# Substitutions in a nanobody against a Borreliaceae DUF261 domain-containing protein

Target, possibly a single domain of the protein: MMIESIRQDNKQLISCIGKWGCYFLCLHYFISVFKGIEFTVSDININYGKFVCMELIRSNCYILDPCRILKAYGLATSVRRESSTYKPVGREFEISEVKIKDLAGYHFMATRDSSVLYDSLALKERGMSYSITSKRIFNLI

Starting nanobody, numbered sequentially along the chain: DVQLQESGGGLVQAGGSLRLSCAASGSLLDLYRVGWWRQAPGKEREFVARIQRNGTTFLADSVKGRFTISIDSAENTLALQMNRLKPEDTAVYYCFALSFREYWGQGTQVTVSS

Folding the sequences together gives this model.
């Protein structure tokens, strides 16, 4: 199973990941790309428990330290917040914060220059409107 | 930027074989993912096969046991060996590579007649 086929409505995901795990799933997407690891849903659920215990995420999937999550897989990174119009350069990769039209809260998806690489909610396929509101820009050291 | 060029497409009878090749302007072994996608008329582009940087391969369920993906490092080409072809394999086949962004070839037509 490819990470790109894992959606938040997958019933094998821990409920908290299914509800709020979009950023956490985006981090798994990039780990899969850079390290060649293909995570199962079971692997992602195990990582949730591990990283909650390590205080890298909260039990509601709020990301406390995304760079330490990546470093657990040997990826040394830094991260910063940038505007929705920022264009990544060099060895940068991005996770975009989006606002879904007429819904409360924010969503995260893996993007490059605002083009979607992985969206755990499949918003485009669902015909849903959204806008990018900011970007988390990671630099791979 | 990485430039990708497919070759080896054509017309083949059901049950036959084809081998697709993809030449790259840079070393394929330096890319995070390389692979093949296909698009049939009126359908969305779909995953066929890929090789991860660590050498692990993945194939779509519809082609497992029939298709094999490989890299010829000496020629710096990505290959897709397609055996026991079926009419539903008819599509434009695209070479794909991923680094920090996606790269796509122009595509090569594969037509499988019944």
């Amino acid at each position: 199973m490819m990470i790109e086929s894992i959606r938040q409505d997958n019933k094998q995901l821990i409920s908290c990941i299914g509800k709020w795990g979009c950023y956490f799933l985006c981090l798994h997407y990039f780990i899969s790309v850079f390290k060649g690891i293909e995570f199962t849903v079971s692997d992602i659920n195990i990582n949730y428990g591990k990283f909650v215990c390590m205080e890298l995420i909260r039990s509601n999937c709020y990301i406390l330290d995304p760079c330490r999550i990546l470093k657990a897989y040997g990826l040394a990174t830094s991260v910063r917040r940038e505007s929705s119009t920022y264009k990544p350069v060099g060895r940068e990769f991005e996770i975009s914060e989006v606002k879904i039209k007429d819904l409360a809260g924010y969503h995260f998806m893996a993007t490059r220059d605002s083009s979607v690489l992985y969206d755990s909610l499949a918003l485009k396929e669902r015909g849903m409107s959204y806008s990018i509101t900011s970007k988390r820009i990671f630099n791979l050291i | 930027d990485v430039q990708l060029q497919e070759s080896g497409g054509g017309l083949v009878q059901a049950g036959g074989s084809l081998r697709l090749s993809c030449a790259a302007s840079g070393s394929l072994l330096d890319l995070y993912r390389v692979g093949w996608w296909r698009q049939a008329p009126g359908k969305e582009r779909e995953f066929v096969a890929r090789i991860q940087r660590n050498g692990t391969t993945f194939l779509a369920d519809s082609v497992k046991g029939r298709f094999t993906i490989s890299i010829d490092s000496a020629e710096n080409t990505l290959a897709l060996q397609m055996n026991r072809l079926k009419p539903e394999d008819t599509a434009v086949y695209y070479c794909f590579a991923l680094s920090f962004r996606e790269y796509w070839g122009q595509g090569t037509q594969v037509t499988v007649s019944s």

All structures here are predicted, and every binding outcome is inferred from them rather than measured.

## Step 1: lysine in place of Arg33

For this binder, lysine in place of Arg33 is predicted to hinder binding severely. In CDR1, Arg33 forms a salt bridge with target Glu4, hydrogen-bonds to target Ser32 and rests against target Val33. The lysine variant cannot be placed reliably on the target. Since the charge is unchanged, arginine's reach and branched hydrogen-bonding group probably matter.

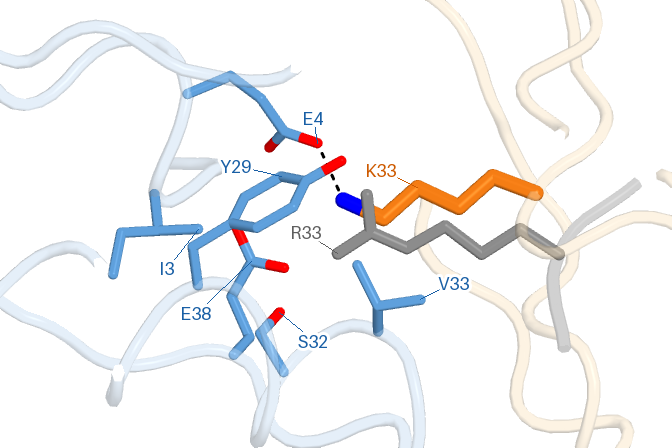
Lysine in place of Arg33, with the old side chain gray, the new one orange and target residues, including Glu4, Ser32 and Val33, blue. These views use one predicted model apiece and draw its polar contacts as dashes; the text follows the consensus of the predictions, so the two can differ.

## Step 2: lysine in place of Gln52

Substituting lysine for Gln52 greatly reduces predicted affinity. This CDR2 glutamine lies against target Gly36 and hydrogen-bonds to target Glu38. Lysine might look like a natural partner for that glutamate, but no dependable binding mode emerges, so opposite charge alone seems insufficient.

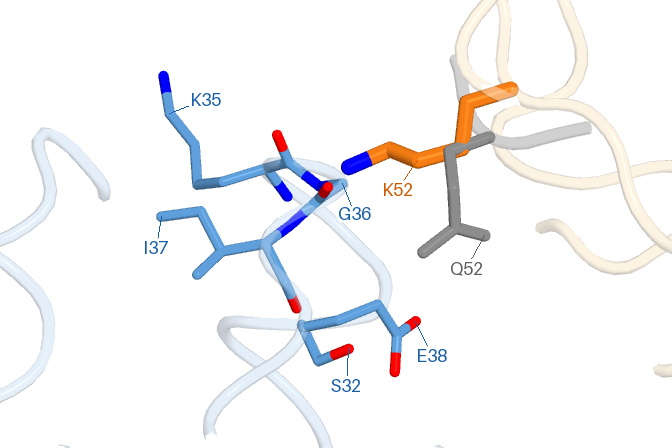
Lysine in place of Gln52, overlaid on the earlier pose near target Gly36 and Glu38.

## Step 3: tyrosine in place of Gln52

The variant with tyrosine in place of Gln52 is a keeper, predicted to bind better, and becomes the running best. Tyrosine preserves glutamine's contacts, adds a hydrogen bond to target Ser32 and packs against target Glu38. Its ring plausibly covers more of this loop while its hydroxyl serves the polar partners.

Nearby, binder Asn54 gains a hydrogen bond to the backbone of target Lys35, although binder Arg33 lets go of target Ser32 and Val33.

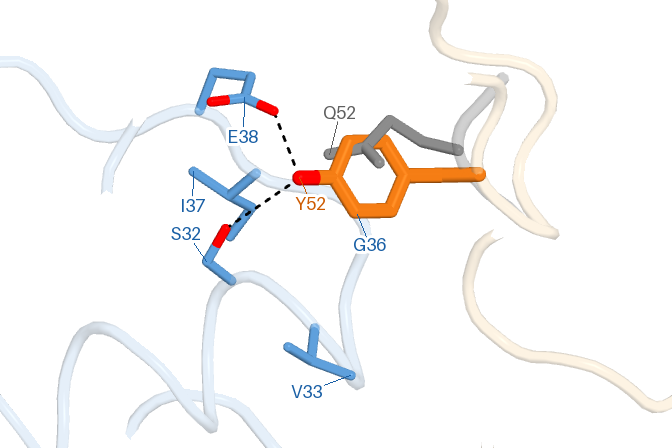
Tyrosine in place of Gln52, with target Ser32, Gly36 and Glu38.

## Step 4: arginine in place of Tyr32, tyrosine in place of Leu98, asparagine in place of Ser99

In the prediction, this variant seems to bind less strongly than the running best. Binder Tyr32 covers target Val33 and Phe34, whereas arginine keeps only Phe34 and brings a positive charge near target Arg91. In CDR3, Tyr98 touches target Val33 as leucine does, and Asn99 loses serine's glancing contact. Binder Tyr52 and Asn54 also lose their hydrogen bonds to target Ser32 and Gly36, respectively. Repulsion may contribute, but no substitution is tested alone.

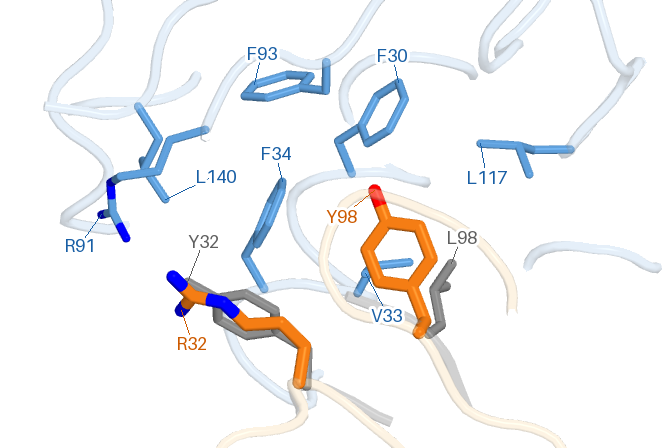
Arginine in place of Tyr32 and tyrosine in place of Leu98, with target Val33, Phe34 and Arg91.

## Step 5: threonine in place of Tyr52

Threonine in place of Tyr52 leaves the nanobody a much weaker predicted binder. It still touches target Gly36 but appears too short to reach target Ser32 or Glu38. Binder Phe58 also slips off Glu38, and binder Asn54 loses its bond to Gly36. Binder Arg33 recovers its original contacts, which evidently does not compensate.

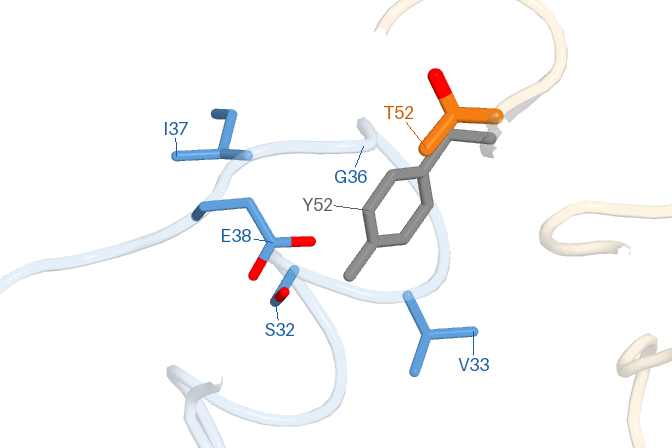
Threonine in place of Tyr52, with target Ser32, Gly36 and Glu38.

## Step 6: glycine in place of Tyr32, tyrosine in place of Phe58, tryptophan in place of Phe100

Relative to the running best, this combination is expected to be highly detrimental to binding. It alters several packing sites: binder Tyr32 on target Val33 and Phe34, binder Phe58 on target Met1, Met2 and Glu38, and binder Phe100 on target Phe34, Arg91 and Leu140. Glycine removes a ring and tryptophan may crowd its site, but the modelled complex is too uncertain to assign blame.

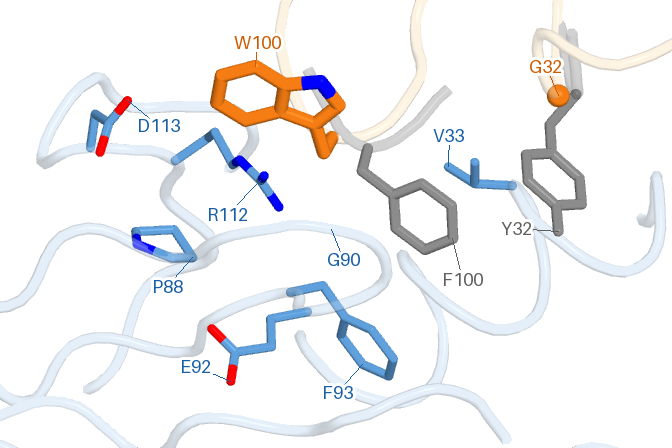
Tryptophan in place of Phe100 and glycine in place of Tyr32, overlaid on the earlier pose near target Val33, Phe93 and Arg112.

## Step 7: leucine in place of Arg50

For this binder, leucine in place of Arg50 sharply hinders modelled binding. From CDR2, Arg50 forms salt bridges with target Glu4 and Glu38. Leucine trades these for nonpolar contact with target Met2, and binder Tyr52 loses its hold on Glu38 too. This acidic patch apparently needs a positive partner.

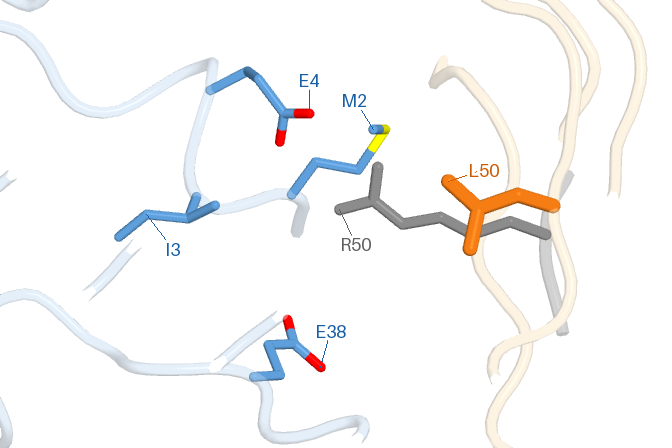
Leucine in place of Arg50, with target Met2, Glu4 and Glu38.

## Step 8: serine in place of Arg50, isoleucine in place of Leu98, methionine in place of Phe100

These substitutions greatly reduce computed affinity, and the variant has no trustworthy placement. Serine cannot supply Arg50's salt bridges, isoleucine reshapes the side chain facing target Val33, and methionine removes the ring beside target Phe34. Step 7 suggests that losing the arginine could be enough by itself.

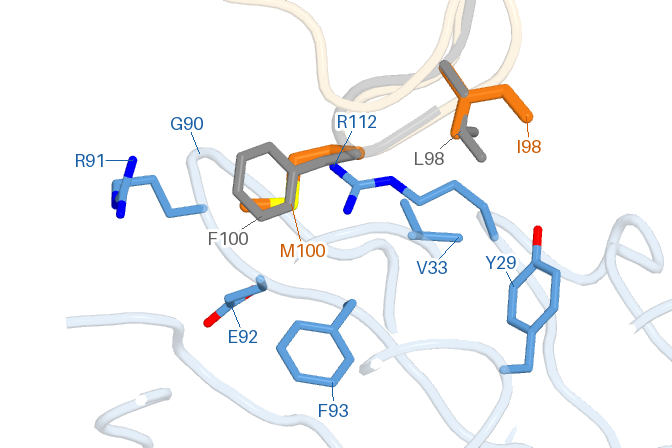
Methionine in place of Phe100 and isoleucine in place of Leu98, overlaid on the earlier pose near target Val33, Arg91 and Phe93.

## Step 9: asparagine in place of Thr56

Asparagine in place of Thr56 is a keeper, with better predicted binding, and joins Tyr52 in the running best. Threonine in CDR2 only grazes target Gly36, while asparagine hydrogen-bonds to its backbone. Glycine leaves the main chain accessible, and the longer amide probably reaches it more easily. Binder framework residue Trp37 also gains contact with target Met2, while binder Tyr52 stops packing against target Glu38 but keeps its hydrogen bond.

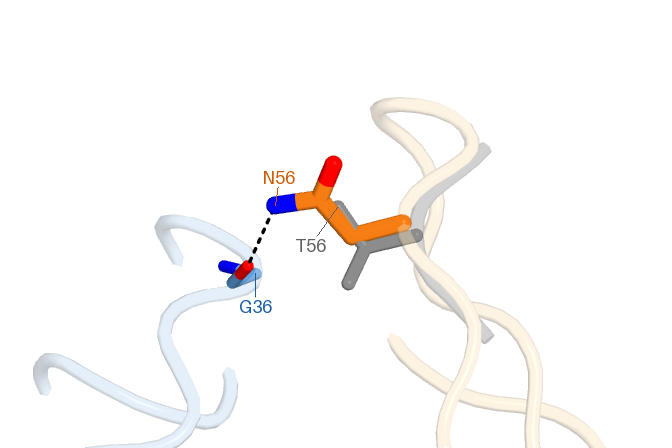
Asparagine in place of Thr56, with target Gly36.

## Step 10: isoleucine in place of Asn56

As modelled, the variant with isoleucine in place of Asn56 seems to bind less strongly than the running best. Its side chain cannot hydrogen-bond and merely brushes target Gly36, which supports the backbone bond as the source of asparagine's advantage.

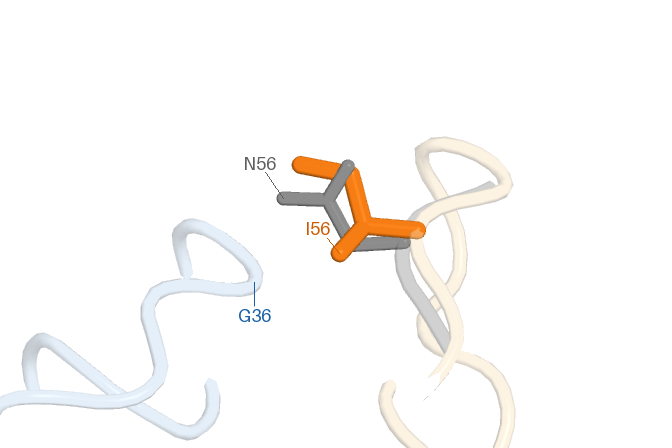
Isoleucine in place of Asn56, with target Gly36.

## Step 11: phenylalanine in place of Tyr32, aspartate in place of Arg50, glycine in place of Phe58

Together these leave the nanobody a far weaker predicted binder, with no convincing docked arrangement. Aspartate puts a negative charge where arginine pairs with target Glu4 and Glu38, and glycine removes the ring against target Met1 and Met2. Both look harsher than losing the hydroxyl of binder Tyr32, though the effects cannot be separated.

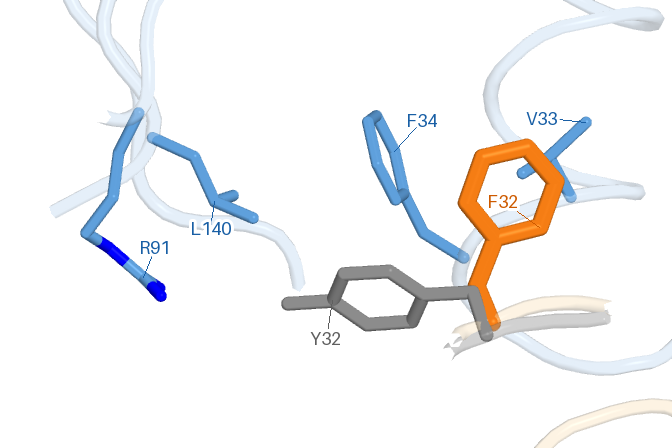
Phenylalanine in place of Tyr32, overlaid on the earlier pose near target Val33 and Phe34.

## Step 12: lysine in place of Arg53, glutamate in place of Leu98, glutamine in place of Glu102

This set is expected to be beneficial for binding, and all three substitutions enter the running best. Binder Glu98 and Gln102 preserve the packing against target Val33 and Leu117, respectively, and each adds a hydrogen bond to target Tyr29. Binder Arg33 also bonds to Tyr29 and returns to Val33. Neither residue at binder position 53 engages the target consistently. The polar network around Tyr29 is the likely explanation, but credit belongs to the set.

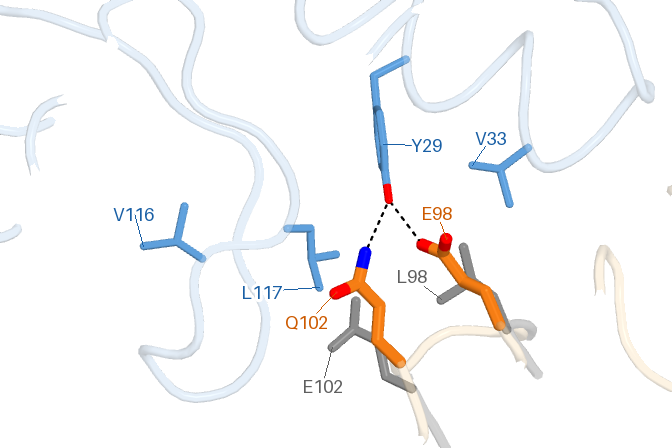
Glutamate in place of Leu98 and glutamine in place of Glu102, with target Tyr29, Val33 and Leu117.

## Step 13: isoleucine in place of Glu98

For this binder, isoleucine in place of Glu98 hinders predicted binding. It loses the hydrogen bond to target Tyr29 and only skims target Val33, and binder Arg33 disengages from both. Binder Phe100 swaps packing against target Arg112 for a backbone hydrogen bond. Glutamate thus appears to help organize the Tyr29 network.

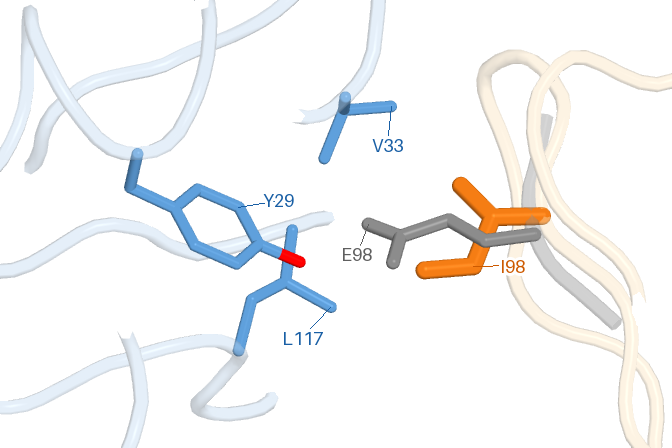
Isoleucine in place of Glu98, with target Tyr29, Val33 and Leu117.

## Step 14: glycine in place of Leu31

Substituting glycine for Leu31 reduces predicted affinity. Neither residue has a lasting contact with the target, and the only contact lost is binder Phe100 against target Arg112. The contacts explain little here, though glycine may loosen CDR1.

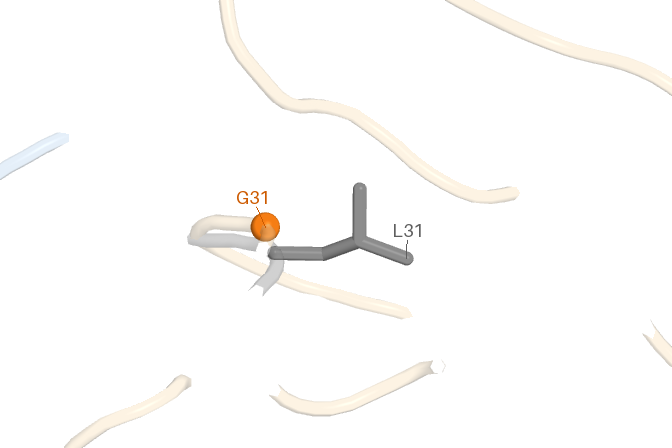
Glycine in place of Leu31, with no target residue near enough to draw.

## Step 15: tyrosine in place of Arg101

Tyrosine in place of Arg101 brings no real gain or loss in predicted binding, so the running best keeps arginine. Arg101 forms a salt bridge with target Asp113 but lies against the like-charged target Arg112. Tyrosine packs against both and hydrogen-bonds to Asp113, while binder Phe100 loses its packing with Arg112. Relief of repulsion may offset the lost interactions.

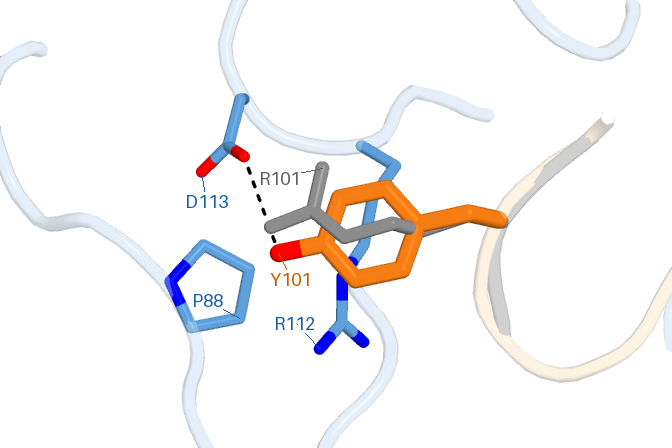
Tyrosine in place of Arg101, with target Arg112 and Asp113.

## Step 16: isoleucine in place of Phe100

With isoleucine in place of Phe100, the modelled variant seems to bind much less strongly than the running best. The CDR3 phenylalanine nestles among target Phe34, Arg91, Phe93, Arg112 and Leu140, whereas isoleucine reaches only Arg112. This pocket probably needs the length and flat face of a ring as well as hydrophobicity.

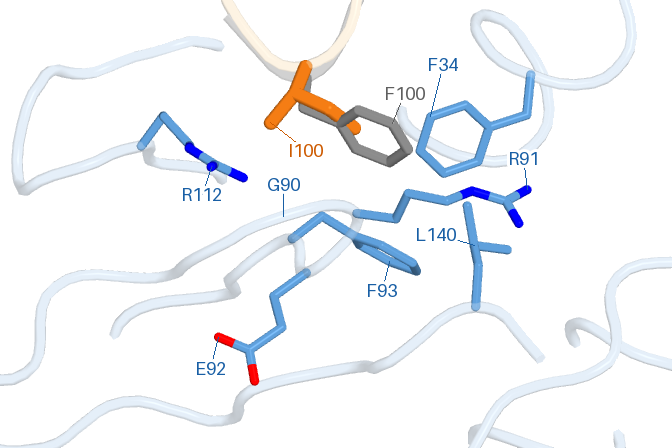
Isoleucine in place of Phe100, with target Phe34, Arg91, Phe93, Arg112 and Leu140.

## The final design and what the target wants

The overall best design comes from step 12 and is predicted to bind far better than the start, with a confidently modelled interface. It carries Tyr52, Lys53, Asn56, Glu98 and Gln102.

Final sequence: DVQLQESGGGLVQAGGSLRLSCAASGSLLDLYRVGWWRQAPGKEREFVARIYKNGNTFLADSVKGRFTISIDSAENTLALQMNRLKPEDTAVYYCFAESFRQYWGQGTQVTVSS

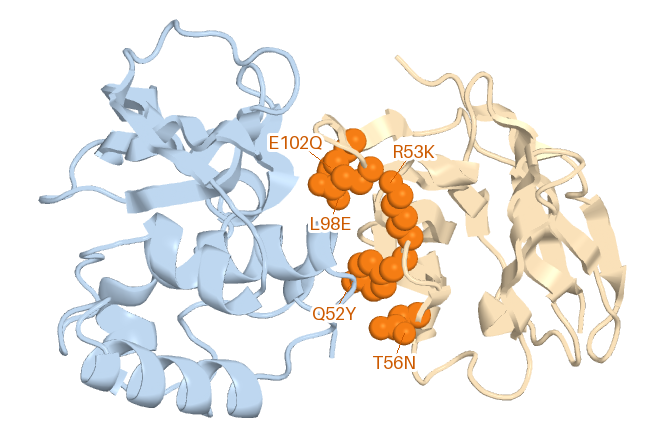
The final complex, with the target pale blue, the binder pale orange and side chains that differ from the start as orange spheres.

The predictions favor arginines at binder positions 33 and 50 facing the acidic patch of target Glu4 and Glu38, and phenylalanine at 100 in the pocket beside target Phe34. They also favor polar groups with enough reach: tyrosine at 52 for target Ser32 and Glu38, asparagine at 56 for the target Gly36 backbone, and glutamate at 98 with glutamine at 102 around target Tyr29.

Binder Tyr32 and Phe58 supply aromatic packing that looks worth keeping, although they are only varied in combinations. Position 101 accepts arginine or tyrosine. On the binder, the predictions argue against lysine at 33, lysine or threonine at 52, loss of the positive charge at 50, glycine at 31, and isoleucine at 56, 98 or 100.